The starting design was a 63-residue minibinder that laid two helices against a largely helical face of its target, a putative pterin-4-alpha-carbinolamine dehydratase from the Terrabacteria group.

Target sequence: MAHGNVSRCEESSLHDVCCGRLSALTDRELSERLTALPGWELVDGKLRHTFGFGSFDQSMKFVAKIAAIADKFNHHPDICVHNKRSVRLTCWTRQMHCLTRVDFDLAEAFSAVHDEQCSQQVAR

Starting binder sequence: QEIEVLEFRKEGDNYYVKFKVDGEEREARISETLFKALVNMLKYEDEVYDEAIKFLIRLFVLN

Predicted complex (target, then binder):
Amino acid sequence: MAHGNVSRCEESSLHDVCCGRLSALTDRELSERLTALPGWELVDGKLRHTFGFGSFDQSMKFVAKIAAIADKFNHHPDICVHNKRSVRLTCWTRQMHCLTRVDFDLAEAFSAVHDEQCSQQVAR
Amino acid sequence: QEIEVLEFRKEGDNYYVKFKVDGEEREARISETLFKALVNMLKYEDEVYDEAIKFLIRLFVLN
Repeated sequence: MAHGNVSRCEESSLHDVCCGRLSALTDRELSERLTALPGWELVDGKLRHTFGFGSFDQSMKFVAKIAAIADKFNHHPDICVHNKRSVRLTCWTRQMHCLTRVDFDLAEAFSAVHDEQCSQQVAR
Repeated sequence: QEIEVLEFRKEGDNYYVKFKVDGEEREARISETLFKALVNMLKYEDEVYDEAIKFLIRLFVLN
């Protein structure tokens, strides 16, 4: 009877072991994953990056794509559109109060979306 | 449109994804950033990641 709310955390942890989506990272794993993410930094224990765009329309199209990806993962960054053409993304796992594997996987996907969007616009 | 991812291929500094669209095989060159993200997602062998991969291919490869 000692664990009234353990099932939510244990289910999350057990699900991560079985499915591999959510797990707390060791300091070594954090360092390795961060090194592989150019432009992303740790701010108050969270992953953060600010993306720039040529127009408000471009920034909002990026946000729409990010939102769709976040929905696929059922895992959502904090999204801040500021200065019209800047989008700051902050990734962290609220239920774990830390960074997990999925935060880094999303950050990689978000960077890929930005790179593809910018490349396609330059080419045409 | 049904997408089945077949393989990821690097040739020098070029990155490719091979996939089927409604049964027809295609190959597309993609950015290094997208390649790395897709390969990392594929390695988990997970339905959520598989659907995210297909979404990204529809978004940027098939547009």

The binder's first helix and the loop before it followed the target's acidic D105, E108, D115 and E116. Its second helix covered the target's A68, I69, F73 and V113, along with K65 and K72. Every structure and binding effect described here was computed rather than measured. Each step began from the best design so far, called the parent sequence.

## Step 1: position 40

The first replacement was N to K at position 40, in the first helix, where asparagine hydrogen-bonded to target E108. In the model, this left the binder about as sticky as before, and it was not kept. Lysine formed a salt bridge with E108 but lay against the target's positive R33, so attraction and repulsion may have cancelled.

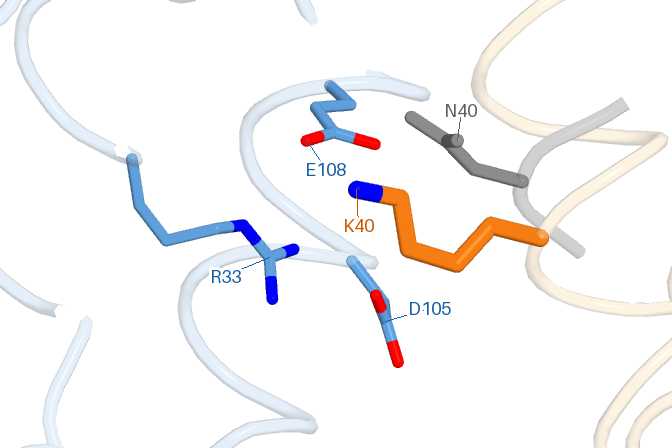
N to K at position 40, with the old side chain gray, the new one orange, and target R33, D105 and E108 blue. Here and below, any dashes link polar atoms that lie close in one sampled model; only those that persist from model to model count as bonds in the text.

## Step 2: position 41

M to Y at position 41 changed a first-helix residue resting on target F73. For predicted binding, the variant was superior and became the parent sequence. Tyrosine kept that contact, pressed against target D105 and hydrogen-bonded to its backbone. A ring with a polar tip probably suited this boundary between oily and polar surfaces.

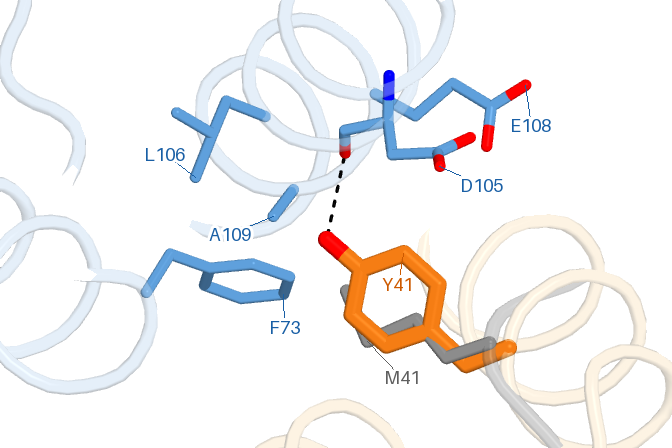
M to Y at position 41, beside target F73 and D105.

## Step 3: positions 49 and 55

Y to E at position 49 came with F to V at position 55, both in the second helix. Tyrosine had touched target R21 and F73 and hydrogen-bonded to D105, while phenylalanine had covered target A68, I69 and K72. Predicted affinity fell sharply, and the pair was dropped. No reliable bound arrangement emerged. Negative charge near D105, lost aromatic surface or both could have been responsible.

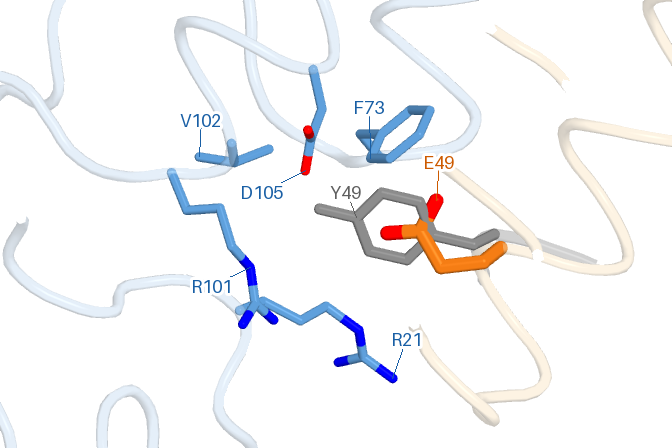
Y to E at position 49, overlaid on the parent sequence's pose near target R21, F73 and D105.

## Step 4: positions 31 and 44

S to K at position 31 accompanied Y to W at position 44. The loop serine had hydrogen-bonded to target E116, and the first-helix tyrosine had touched target R101 and hydrogen-bonded to D105. The modelled binder became less sticky, so neither was kept. Lysine retained the backbone bond to E116 but not the side-chain bond, and tryptophan touched only R101. These losses, with reduced packing elsewhere, apparently outweighed a new bond from binder N40 to D105.

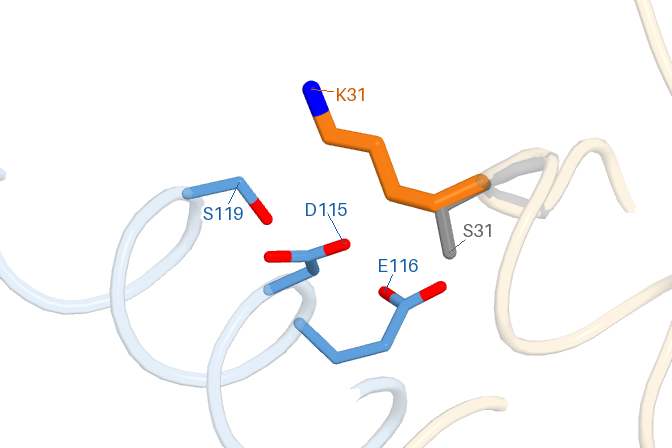
S to K at position 31, near target D115, E116 and S119.

## Step 5: position 41

Y to K at position 41 removed the ring spanning target F73 and D105. Computed binding was far inferior to that of the parent sequence, which stayed in place. The variant could not be placed with confidence. Despite the nearby acid, a flexible, charged chain seemed a poor substitute for a ring against F73.

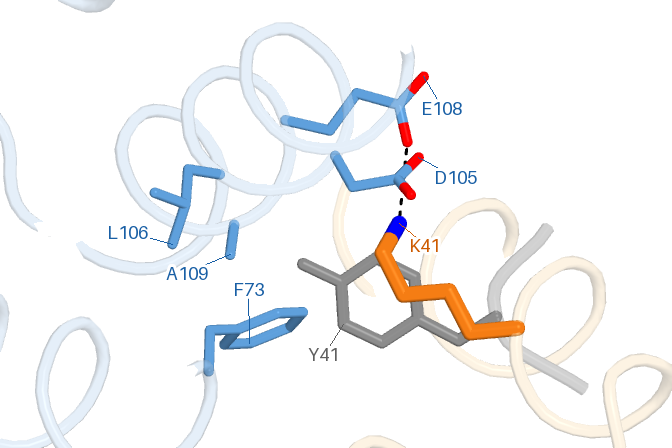
Y to K at position 41, beside target F73 and D105.

## Step 6: position 37

A to R at position 37 enlarged a first-helix residue nestled against target E108. Expected affinity dropped steeply, and alanine stayed. The model found no dependable fit, suggesting too little room for arginine, however complementary its charge.

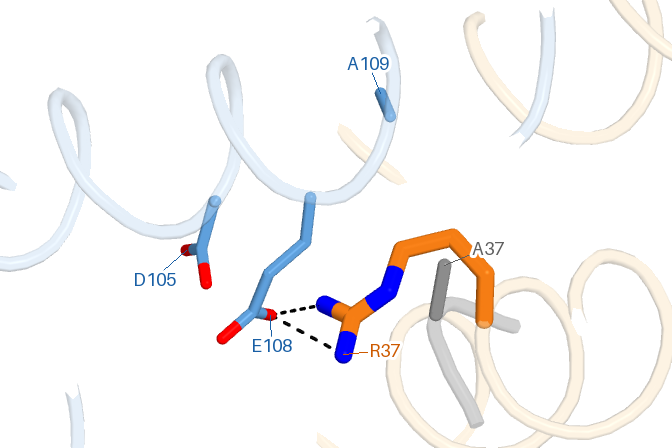
A to R at position 37, near target D105, E108 and A109.

## Step 7: positions 31 and 40

S to R at position 31 and N to Y at position 40 exchanged the hydrogen-bond partners of target E116 and E108, respectively. Together they rendered the binder far less sticky in the prediction and were discarded. Its placement became uncertain, and either bulky side chain might have crowded the interface.

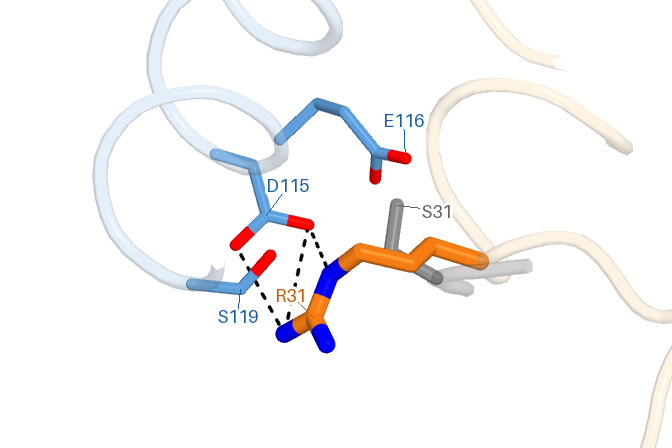
S to R at position 31, near target D115, E116 and S119.

## Step 8: position 41

Y to L at position 41 put a purely hydrophobic residue where tyrosine met target F73 and D105. Predicted binding was inferior, so tyrosine remained. Leucine touched only F73, and binder Y44 also lost hold of D105, although binder N40 gained a hydrogen bond there. Hydrophobic contact alone apparently did only part of tyrosine's job.

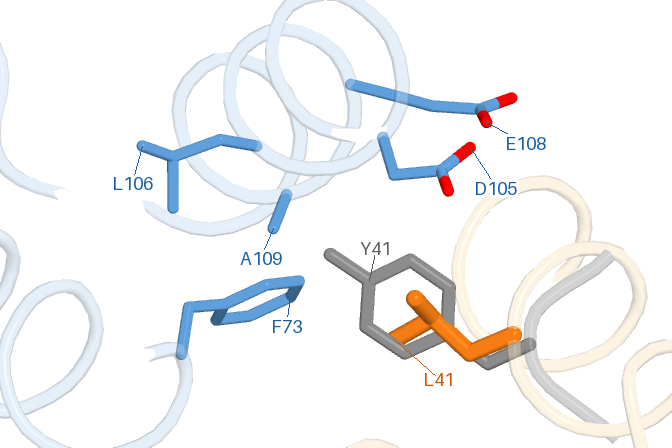
Y to L at position 41, beside target F73 and D105.

## Step 9: positions 34 and 40

L to V at position 34 was paired with N to M at position 40. The first-helix leucine had leaned on target A112 and E116, and asparagine had bonded to target E108. Computed affinity fell a long way, and both were dropped. No trustworthy complex was available to show whether valine's shorter reach or the missing polar group mattered.

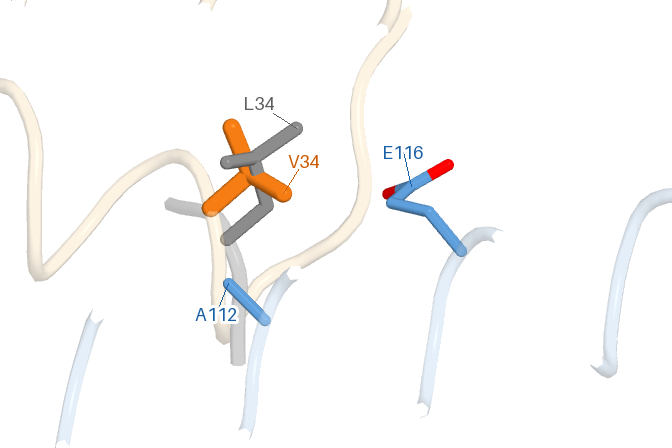
L to V at position 34, near target A112 and E116.

## Step 10: positions 40 and 42

N to R at position 40 came with L to F at position 42, also in the first helix. Asparagine had bonded to target E108, whereas leucine had no lasting target contact. The pair made the modelled binder stickier and entered the parent sequence. Like lysine earlier, arginine formed a salt bridge with E108 while lying against target R33, but it also packed against E108. That fuller contact may have helped, though F42, still without a stable target contact, could have contributed indirectly.

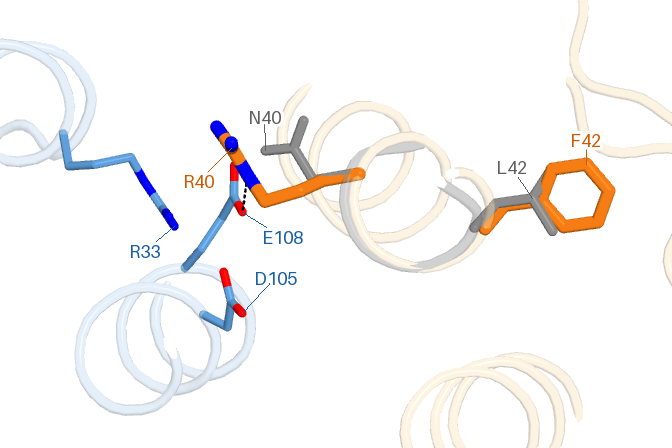
N to R at position 40 and L to F at position 42, with target R33, D105 and E108.

## Step 11: positions 46 and 55

D to Y at position 46 joined F to V at position 55. The loop aspartate had formed a salt bridge with target R21, and phenylalanine had covered target A68, I69 and K72. The variant was predicted to bind far worse and was set aside. It had no convincing placement. Valine at 55 also featured in step 3, which cast suspicion on it, but it was never tried alone.

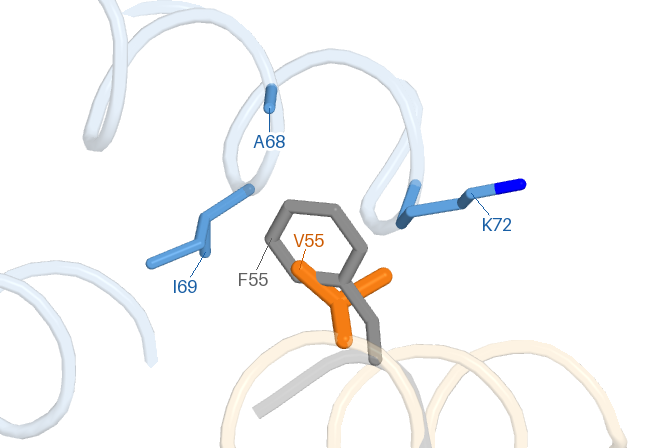
F to V at position 55, near target A68, I69 and K72.

## Step 12: position 61

V to F at position 61 altered a second-helix residue with no consistent target contact. Predicted affinity rose, and the replacement was carried forward. The ring only grazed target E116 and Q120, but neighbouring binder F60 gained contact with target Q117, so the benefit may have been indirect.

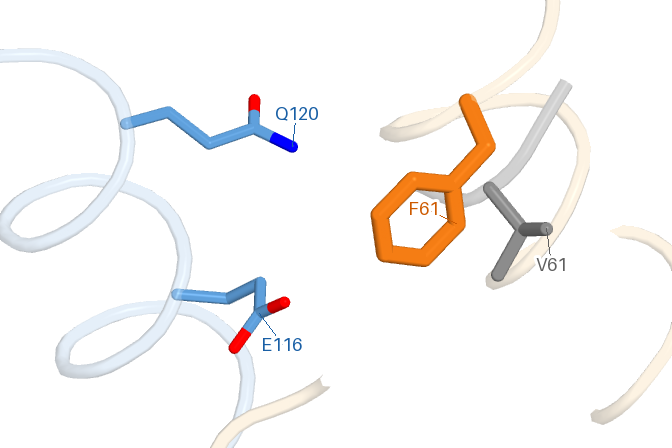
V to F at position 61, near target E116 and Q120.

## Step 13: position 33

T to R at position 33 changed a first-helix residue that touched target S111 and A112 and hydrogen-bonded to D115. The binder came out less sticky in the model, and threonine stayed. Arginine kept those neighbours and made a salt bridge with D115, while binder F60 lost target Q117. The longer chain perhaps shifted the binder's seating.

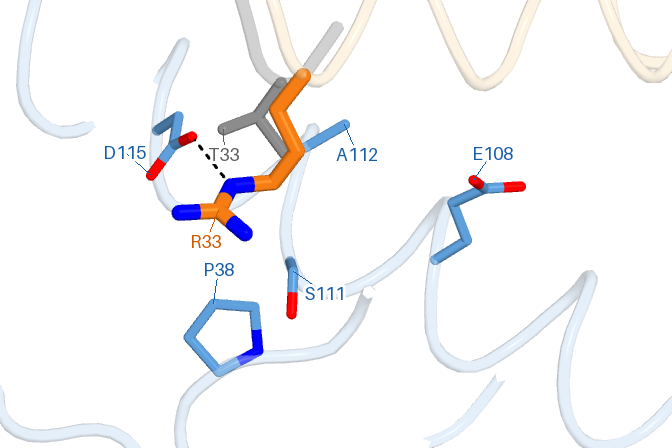
T to R at position 33, near target S111, A112 and D115.

## Step 14: position 59

L to H at position 59 changed a second-helix residue lying against target K65. Expected binding was far inferior, so leucine was retained. Histidine still met K65, but binder F60 lost its packing against target K65, Q117 and Q120. A rigid, polar ring probably fitted poorly here and disturbed its neighbour.

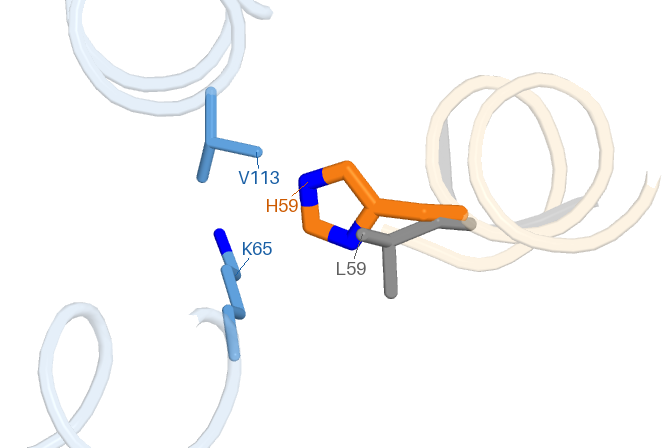
L to H at position 59, near target K65 and V113.

## Step 15: position 59

L to M at position 59 altered the same contact with target K65. Computed affinity stayed roughly level, leaving the parent sequence unchanged. Methionine touched K65 and also reached target I69, suggesting that either nonpolar chain could serve.

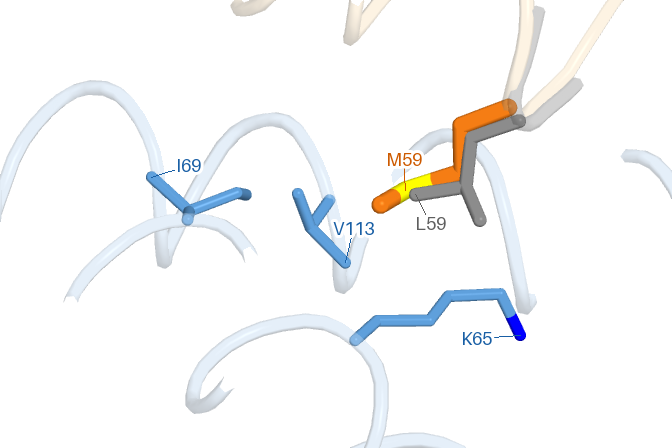
L to M at position 59, near target K65, I69 and V113.

## Step 16: position 31

S to N at position 31 enlarged the loop residue whose backbone and side chain bonded to target E116. This rendered the modelled binder much less sticky, and serine stayed. Asparagine preserved those bonds, while binder F60 lost contact with target K65. The contacts did not explain so large a drop.

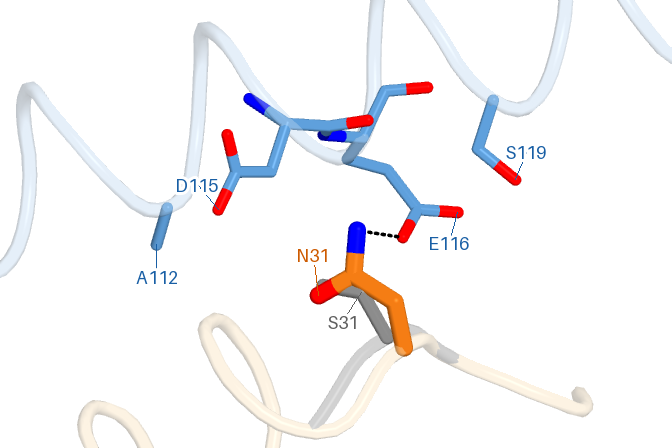
S to N at position 31, near target D115, E116 and S119.

## Step 17: position 48

V to S at position 48 changed a second-helix residue that by now rested on target F73. In predicted binding, the variant was far inferior and was not kept. Serine left F73 and merely brushed target R21, probably opening a gap in the hydrophobic cluster around F73.

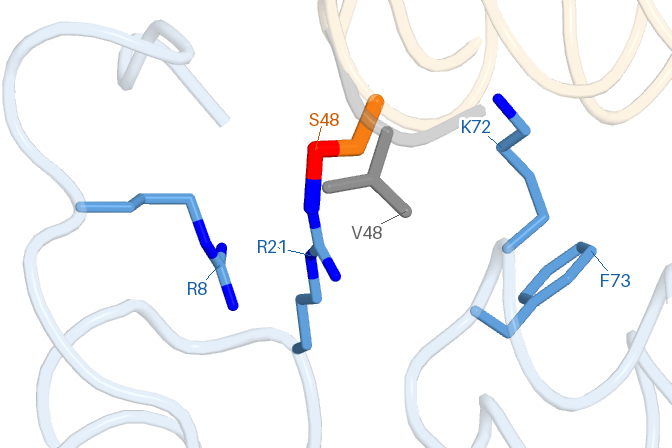
V to S at position 48, near target R21, K72 and F73.

## Step 18: positions 36 and 60

K to M at position 36 came with F to E at position 60. The first-helix lysine had only skimmed target E108, whereas the second-helix phenylalanine had contacted target K65, V113, E116, Q117 and Q120. Predicted affinity plunged, and neither was adopted. No credible bound arrangement remained. Trading a well-packed ring for an acid beside E116 seemed the likelier cause, though the replacements were not separated.

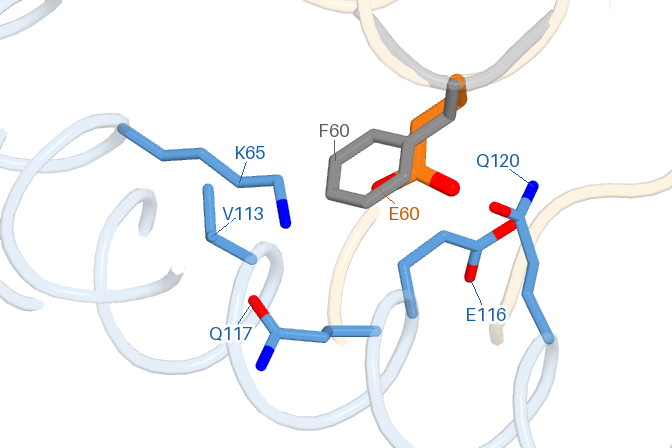
F to E at position 60, overlaid on the parent sequence's pose among target K65, V113, E116, Q117 and Q120.

## The resulting design

The best design carried M to Y at position 41, N to R at position 40, L to F at position 42 and V to F at position 61. Its predicted binding was far better than that of the starting design.

Final binder sequence: QEIEVLEFRKEGDNYYVKFKVDGEEREARISETLFKALVRYFKYEDEVYDEAIKFLIRLFFLN

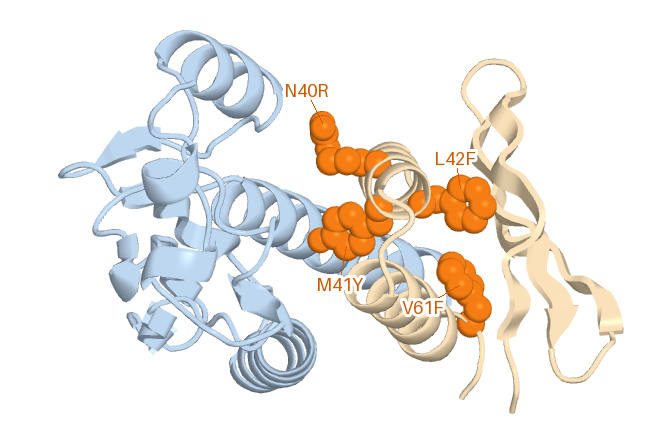
The whole final complex, with the target pale blue, the binder pale orange and side chains that differ from the start as orange spheres.

Around target F73, the predictions favored hydrophobic cover from binder Y41, V48, Y49 and A52, with tyrosines at 41, 44 and 49 hydrogen-bonding to target D105. Position 41 did best with a polar-tipped ring. Further along, the favored binder kept aromatic F55 and F60, a nonpolar leucine or methionine at 59, and phenylalanine at 61.

Along the target's acidic stretch, the predictions favored compact binder residues S31, T33 and A37 beside hydrophobic L34, with arginine accommodated at 40 in the company of F42. They argued against enlarging 31, putting histidine at 59 or serine at 48, and placing long positive side chains at 33, 37 or 41 merely because a target acid lay nearby.